This site asks a binder to satisfy acidic and aromatic groups side by side. Its carboxylates need polar partners if they are to give up their water, while the neighbouring rings and valines offer nonpolar surface. The target was an (S)-ureidoglycine aminohydrolase cupin domain-containing protein from Alphaproteobacteria, and the binder was a nanobody. All structures and outcomes here were computed, and none was confirmed by experiment.

Target sequence: MIAFPDIISSSIAAEDWEPFEVGEVHMLRDDGDGKLSAGFWRATPEQAQGSTKVPCHQNEIVYIIHGHLTVETSGGEIHELKAGSCASFLKGSVNTWTVNEPTLEFFVYS

Starting nanobody: QVQLQESGGGLVQAGGSLRLSCAVSGSIFSNTVLGWYRQAPGKQREFVASISSGGTPYYRDSVKGRFTISRDNAKNTVYLQMNSLKPEDTAVYYCNAREVYEGSLKSGIRYWGQGTQVTVSS

Predicted starting complex, target first:
Amino acid sequence: MIAFPDIISSSIAAEDWEPFEVGEVHMLRDDGDGKLSAGFWRATPEQAQGSTKVPCHQNEIVYIIHGHLTVETSGGEIHELKAGSCASFLKGSVNTWTVNEPTLEFFVYS
Amino acid sequence: QVQLQESGGGLVQAGGSLRLSCAVSGSIFSNTVLGWYRQAPGKQREFVASISSGGTPYYRDSVKGRFTISRDNAKNTVYLQMNSLKPEDTAVYYCNAREVYEGSLKSGIRYWGQGTQVTVSS
């Protein structure tokens, strides 16, 4: 079984990015235990190609470091997330995401 | 439950080659990215290579041209061919499977193997 360190650190200057379904990710904590994972995600409008319906399989908190996301809830609420914005998403919700400009976020799943 | 089992590690002289294998068993969701990560003593785990279900590979810069990732979807196995090995490649190598959810932009559950030791002597 892989050993996971008590403390792990990184920054937005990290060079170790891996491709994701949309954009790229740099994981901070990714132990696979279902309790906590976190990392950085970045994407451009070209990579996201319009609006995407995104089911939330875990609770998620995001902090927008740079860029602009629009998140529309299933009920029609619109949330504009720009640099400095935080958002919390409950497991089981389905929201529509639009990447309006090159965006970088820190995210936590729990 | 998904289980991953690595094999093929060992001791090799610099310039040599090793081929790692990872057998993936259990239920896997419809779209899975397979990959290899490594951890040297006293360092944090780092990405080495990944391969999509469609066979598109991606490599960290330091291994590009020396390492080749491949997968056999019929056997649900991922391979890492490591050529021109250097002492700095010495690490425990971990297999990883990541689920890709329908419509997902970035999220997926990751599953880890137990690791296989690769030691490159000078």
């Amino acid at each position: 079984m892989i050993a996971f360190p008590d403390i792990i650190s990184s920054s937005i200057a990290a060079e170790d990015w891996e491709p994701f379904e949309v954009g790229e990710v740099h994981m901070l904590r990714d132990d696979g235990d279902g309790k906590l994972s976190a990392g950085f995600w970045r994407a451009t409008p070209e990579q996201a190609q319009g609006s995407t319906k995104v089911p939330c399989h875990q609770n998620e908190i995001v902090y927008i470091i740079h860029g602009h996301l629009t998140v529309e809830t299933s009920g029609g609420e619109i949330h504009e997330l720009k640099a400095g914005s935080c958002a919390s998403f409950l497991k089981g919700s389905v929201n529509t995401w639009t990447v309006n400009e090159p965006t970088l976020e820190f995210f936590v799943y729990s | 439950q998904v289980q991953l089992q690595e094999s093929g590690g060992g001791l090799v002289q610099a310039g040599g080659s090793l081929r790692l294998s990872c057998a993936v068993s259990g239920s896997i969701f419809s779209n899975t990215v397979l990959g290899w990560y490594r951890q040297a003593p006293g360092k944090q785990r780092e990405f080495v290579a990944s391969i999509s279900s469609g066979g598109t590979p991606y490599y960290r810069d330091s291994v590009k041209g020396r390492f080749t990732i491949s997968r056999d979807n019929a056997k649900n196995t991922v391979y890492l061919q490591m050529n021109s090995l250097k002492p700095e490649d010495t690490a425990v190598y971990y297999c990883n499977a990541r689920e890709v959810y329908e419509g997902s932009l970035k999220s997926g559950i990751r599953y880890w193997g137990q690791g296989t030791q690769v030691t490159v002597s000078s």

Residues are numbered sequentially along each chain, without an antibody scheme. Replacements always refer to the binder.

## Variant 1

Glu99→Ile + Ser107→Asp altered CDR3, where Glu99 had no steady partner and Ser107 rested against target Tyr109. The pair was predicted to be tolerated, with binding about unchanged, and the starting design was kept. Asp107 added a hydrogen bond to target Gln58 and Ile99 found no lasting contact, so either the bond was worth little here or the effects cancelled.

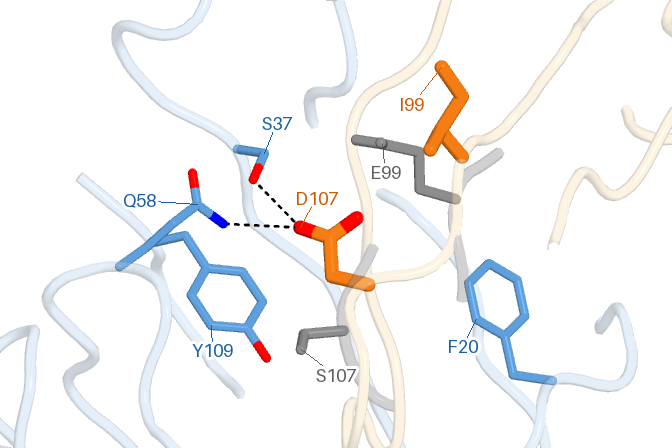
Ser107→Asp + Glu99→Ile near target Gln58 and Tyr109, with old side chains gray, new ones orange and target residues blue. Throughout, dashed lines are the polar contacts of just the one model drawn; the text follows the consensus of the predictions, so the two can differ.

## Variant 2

Tyr101→His + Leu105→Phe also lay in CDR3. Tyr101 touched target His57, while Leu105 sat among target Val22, Trp41, Thr52, Val54 and Trp97. This was a better predicted binder and became the best design so far. His101 retained its neighbour, and Phe105 kept the leucine's contacts while adding a backbone hydrogen bond with target Glu21. A larger ring may fill this tryptophan-lined pocket better, though the replacements were not tested separately.

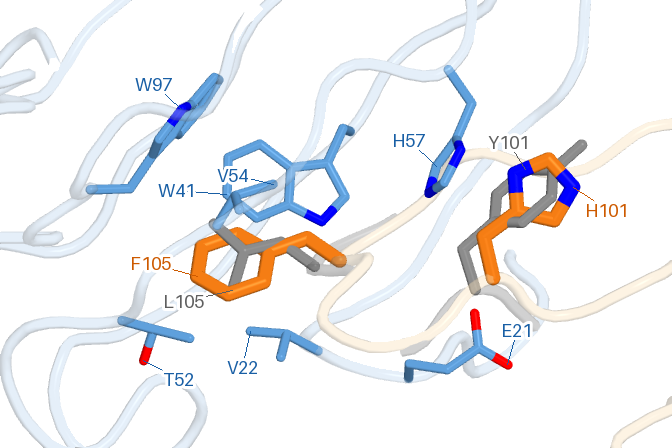
Leu105→Phe + Tyr101→His with target Val22, Trp41, Val54, His57 and Trp97.

## Variant 3

Arg98→Tyr + Ser107→Asp replaced a CDR3 arginine that lay against target Phe20 and formed a salt bridge with Glu21, and the serine beside target Tyr109. Predicted binding hardly moved, and variant 2 stayed ahead. Tyr98 kept Phe20 but gave up the salt bridge, while Asp107 hydrogen-bonded to target Gln58 and the His57 backbone. One change may have paid for the other.

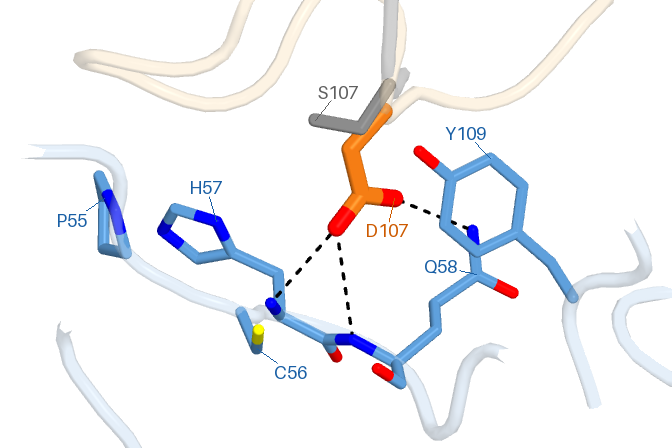
Ser107→Asp beside target His57, Gln58 and Tyr109.

## Variant 4

In Tyr58→Leu + Glu102→Lys + Arg110→His, the CDR2 tyrosine had touched target Pro19. In CDR3, Glu102 had grazed target Pro55 and His57, and Arg110 had formed salt bridges with target Glu18 and Asp30. The predicted loss was large, and no reliable bound structure emerged. Shorter, mostly neutral histidine seems a poor stand-in between those acids, but blame could not be assigned.

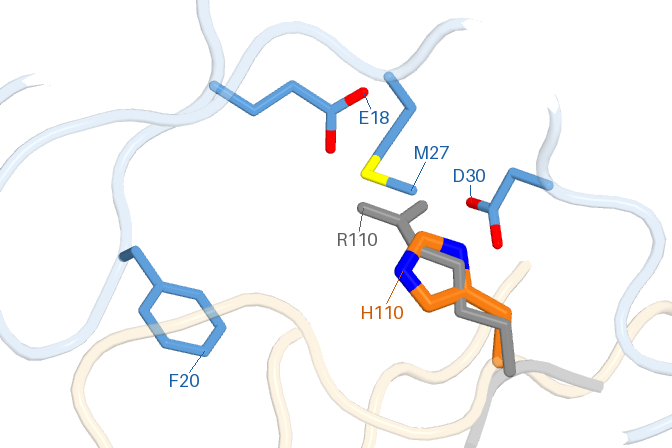
Arg110→His with target Glu18 and Asp30.

## Variant 5

Tyr58→Arg + Ser107→His changed binder residues lying against target Pro19 and Tyr109, respectively. Together they were predicted to weaken binding greatly. Both contacts survived, and Arg58 even bonded to the target Phe20 backbone. However, binder Phe105 lost its backbone hydrogen bonds and Lys106 left target Phe107, suggesting that the CDR3 tip had been disturbed.

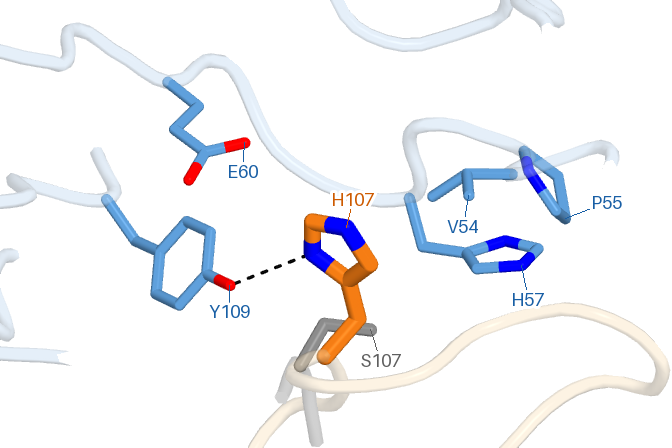
Ser107→His near target His57, Glu60 and Tyr109.

## Variant 6

Val33→His + Ser104→His + Lys106→Asn spanned CDR1 and CDR3. Val33 and Ser104 only brushed the target, whereas Lys106 lay against target Trp41 and Phe107 and formed salt bridges with Glu60 and Glu105. The result was a far poorer predicted binder. His33 bonded to target Glu21 and His104 made only glancing contact, while Asn106 was left with a bond from its backbone to target Tyr109. The likeliest cost was losing lysine's long chain and charged tip, which suit aromatic walls leading to acids.

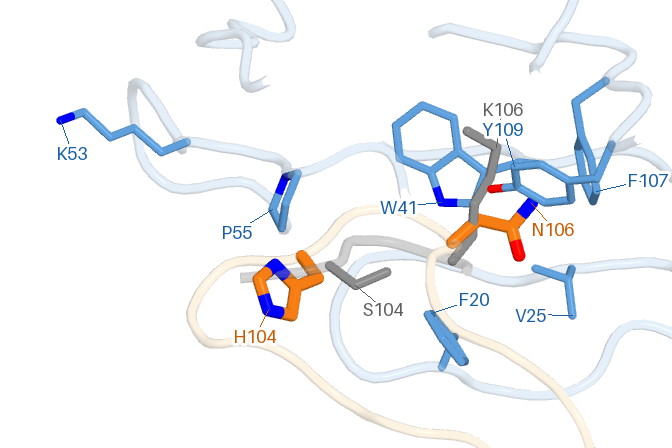
Lys106→Asn + Ser104→His with target Trp41, Pro55, Phe107 and Tyr109.

## Variant 7

Arg98→Tyr, now alone, replaced the arginine that touched target Phe20 and paired with Glu21. It was predicted to be damaging. Tyr98 still met Phe20, but the salt bridge vanished, and binder Val100 and Phe105 also let go of Glu21. Comparison with variant 3 suggested that Asp107 had compensated there.

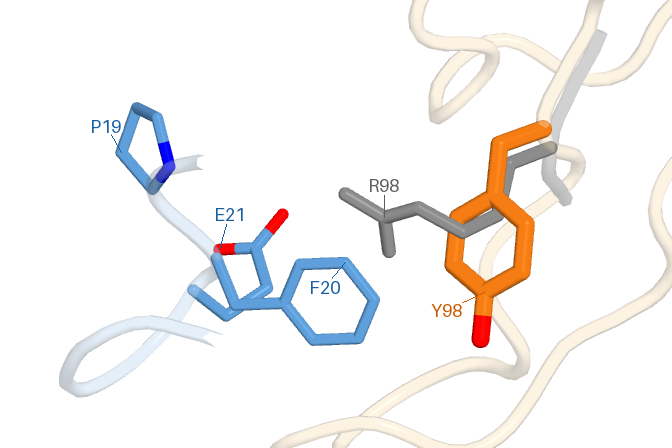
Arg98→Tyr beside target Phe20 and Glu21.

## Variant 8

Tyr58→Val + Phe105→Tyr + Arg110→Ala altered the binder's contact with target Pro19, its ring in the tryptophan-lined pocket, and its bridges to target Glu18 and Asp30. A predicted loss followed. Val58 kept Pro19, and Tyr105 stayed in the pocket with new hydrogen bonds to target Thr52 and Trp41. Ala110 could form no salt bridges, and binder Arg98 switched from target Glu21 to Asp30. The missing charge was a plausible but unisolated cause.

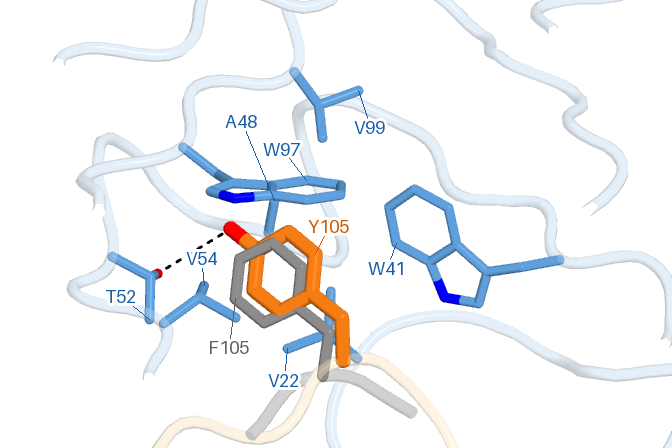
Phe105→Tyr among target Val22, Trp41, Thr52, Val54 and Trp97.

## Variant 9

Ser52→Asn + Arg98→Tyr + Ser107→Asp included a CDR2 serine with no steady target contact. As before, Arg98 met target Phe20 and Glu21, and Ser107 met target Tyr109. The combination was predicted to strengthen binding and became the best design so far.

Asn52 reached target Pro19 and hydrogen-bonded to the Phe20 backbone. Tyr98 touched target Phe20 and Asp30, and Asp107 bonded to target Gln58, Tyr109 and the His57 backbone. Only Asn52 distinguished this sequence from variant 3, so it earned the credit in this background, probably because its longer amide reached a loop that serine could not.

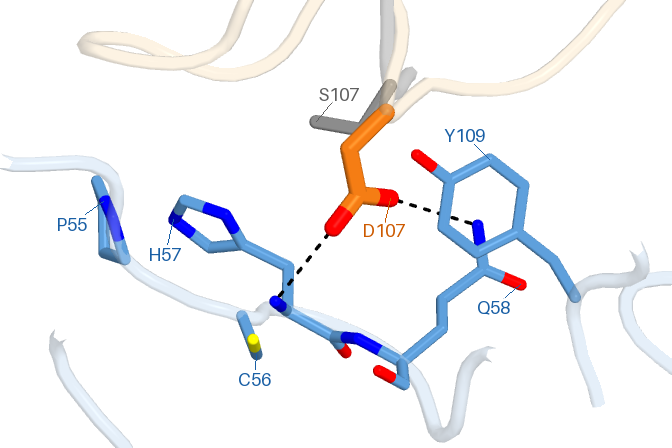
Ser107→Asp with target Pro55, Cys56, His57, Gln58 and Tyr109.

## Variant 10

Glu102→Ile + Lys106→Ile made two charged CDR3 positions hydrophobic. Glu102 skimmed target Pro55 and His57, while Lys106 ran past target Phe20, Trp41, Phe107 and Tyr109 to pair with Glu60 and Glu105. Predicted binding weakened drastically, and the complex could not be modelled with confidence. Isoleucine presumably left those acids without a partner, although position 102 may have contributed.

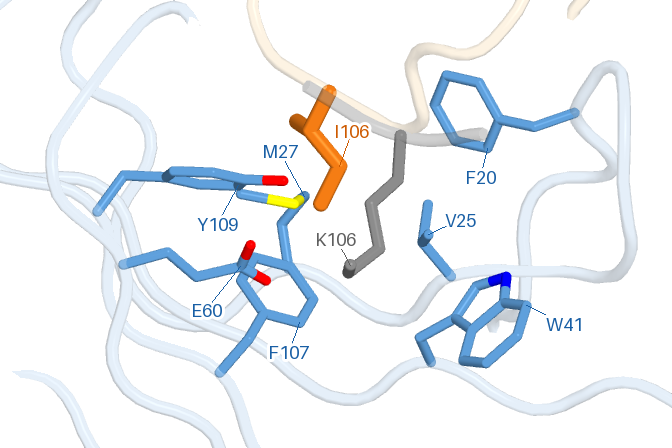
Lys106→Ile with target Phe20, Trp41, Glu60, Phe107 and Tyr109.

## Variant 11

Asp107→Ser restored the original residue where aspartate had engaged target His57, Gln58 and Tyr109. This single replacement brought a large predicted loss. Serine still reached Gln58 and Tyr109 but lost His57, and binder Ser104 lost its bond to the target Pro55 backbone. The carboxylate probably secured CDR3 against this loop. Its value seemed to depend on context, since variant 1 had shown no net gain.

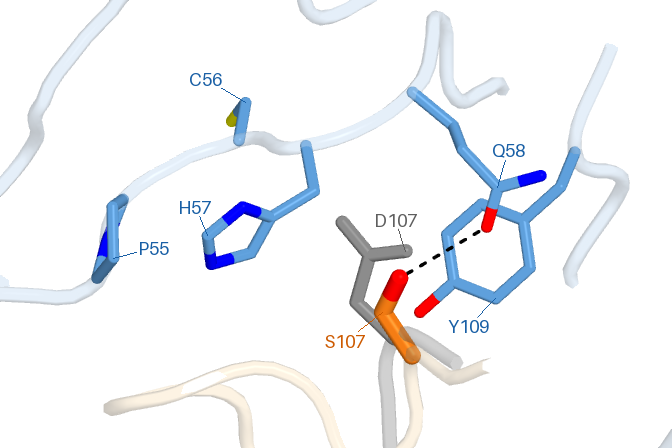
Asp107→Ser beside target His57, Gln58 and Tyr109.

## Variant 12

Tyr98→Val + Lys106→Phe + Asp107→Val replaced the ring against target Phe20 and Asp30, the lysine paired with target Glu60 and Glu105, and the aspartate at target His57 and Gln58. The set was predicted to be severely damaging. Val98 kept Phe20, Phe106 touched only target Tyr109, and Val107 shifted to target Phe20, Val25 and Met27. Nonpolar contact apparently could not repay the lost salt bridges and hydrogen bonds.

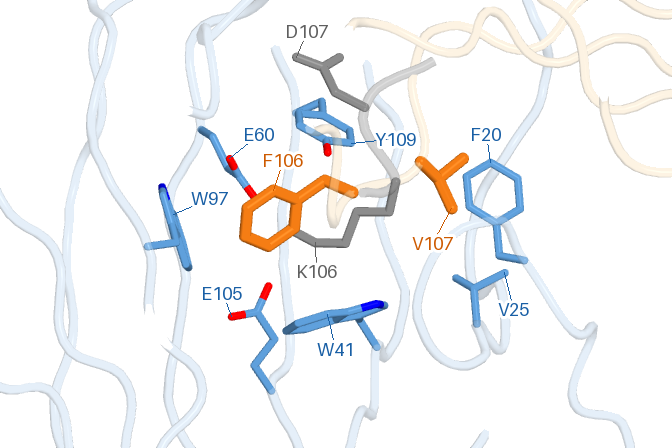
Lys106→Phe + Asp107→Val with target Phe20, Val25, Glu60, Glu105 and Tyr109.

## Variant 13

His101→Phe + Ser104→Pro + Arg110→Lys changed CDR3 residues that respectively touched target His57, bonded to the Pro55 backbone, and bridged Glu18 and Asp30. This made a much poorer predicted binder. Yet Phe101 kept His57, Lys110 kept its salt bridges, and Pro104 traded the Pro55 bond for contacts with target Val22, Thr52 and Val54. Proline may have strained the loop, but the contacts did not explain a loss this large.

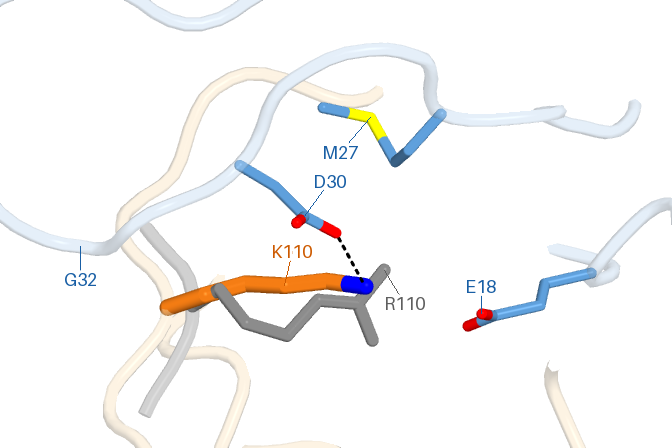
Arg110→Lys with target Glu18 and Asp30.

## Variant 14

Glu102→Tyr + Gly108→Asp replaced the CDR3 glutamate at the fringe of target Pro55 and His57, and a glycine whose backbone bonded to target Gln58. The pair was predicted to weaken binding sharply, leaving no trustworthy arrangement of the chains. Position 108 may lack room for a side chain or need glycine's flexibility, though Tyr102 could equally have been responsible.

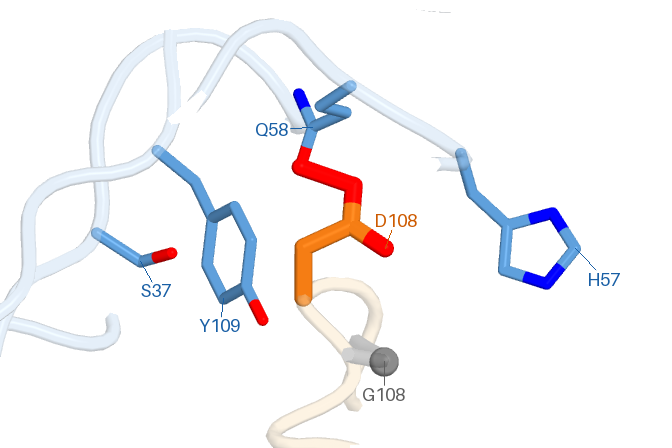
Gly108→Asp near target His57, Gln58 and Tyr109.

## Variant 15

Pro57→Ile + Tyr98→Lys + Ile109→Val involved a CDR2 proline that grazed target Pro19, the tyrosine against target Phe20 and Asp30, and a CDR3 isoleucine against target Gly32. The outcome was a steep predicted loss. Lys98 kept Phe20 and formed a salt bridge with target Glu18, but Ile57 and Val109 had no steady partners. Binder Asn31 and Val33 also lost target Glu21 and Phe20, so the new bridge may have come with a looser fit overall.

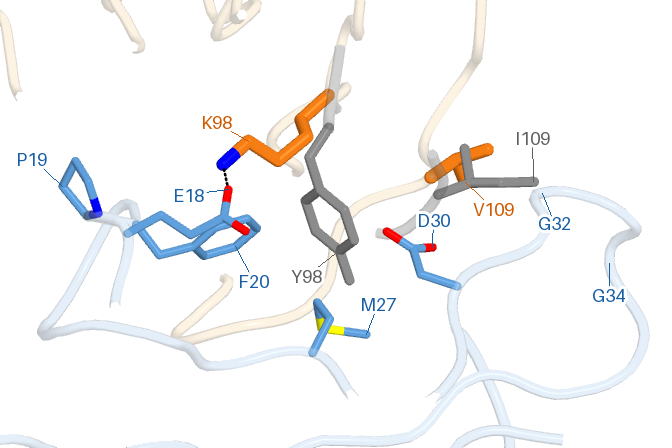
Tyr98→Lys + Ile109→Val with target Glu18, Phe20, Asp30 and Gly32.

## Variant 16

Pro57→Ala changed only the CDR2 proline at the edge of target Pro19. It was predicted to be advantageous and became the best design so far. Ala57 made equally faint contact, but neighbouring binder Tyr58 exchanged target Glu15 and Asp16 for a hydrogen bond to Glu24, and binder Ser50 reached target Glu18. The benefit was probably indirect, with a small, less constrained residue letting CDR2 settle.

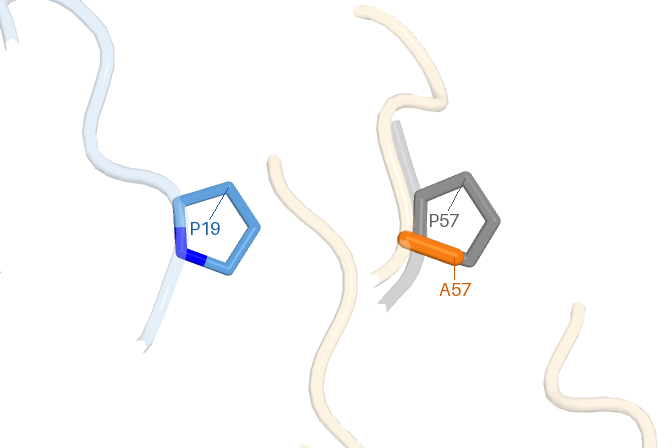
Pro57→Ala beside target Pro19.

## What the target wants

Variant 16 was the overall best, a far better predicted binder than the start, with a confidently modelled interface. It carried Ser52→Asn + Pro57→Ala + Arg98→Tyr + Tyr101→His + Leu105→Phe + Ser107→Asp.

Final nanobody: QVQLQESGGGLVQAGGSLRLSCAVSGSIFSNTVLGWYRQAPGKQREFVASINSGGTAYYRDSVKGRFTISRDNAKNTVYLQMNSLKPEDTAVYYCNAYEVHEGSFKDGIRYWGQGTQVTVSS

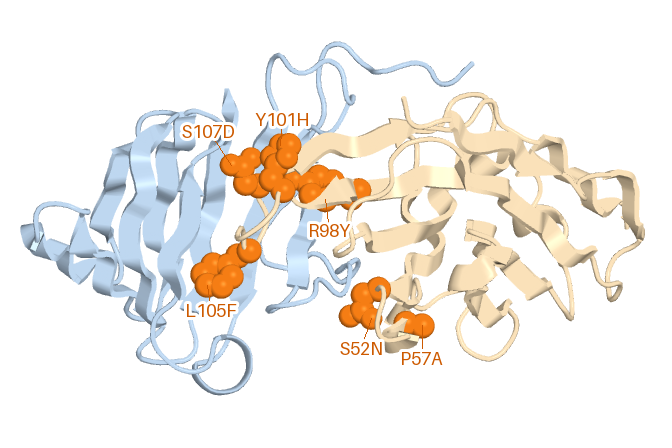
The whole final complex, with the target pale blue, the binder pale orange and side chains that differ from the start as orange spheres.

The predictions favored a CDR3 tip with varied chemistry: a hydrophobic ring at 105 between target Trp41 and Trp97, lysine at 106 reaching past aromatics to target Glu60 and Glu105, and aspartate at 107 against target His57 and Gln58. Phe105 was favored together with His101, and Tyr98 only in the company of Asp107. Binder Arg110 supplied positive charge to target Glu18 and Asp30. In CDR2, the predictions favored an amide at 52, alanine at 57 and a retained Tyr58 along target residues 17 to 24. Framework Tyr37, Phe47 and Arg60 met target Asp16 or Glu18, while framework Arg45, Tyr94 and Trp112 covered the target's N-terminus.

The clearest thing to avoid was returning Asp107 to serine in the later design. Every variant that replaced binder Tyr58, Glu102, Ser104, Lys106, Gly108 or Arg110 was also a poorer predicted binder, although each carried other changes. Overall, the predictions favored preserving the charged anchors over trading them for nonpolar surface.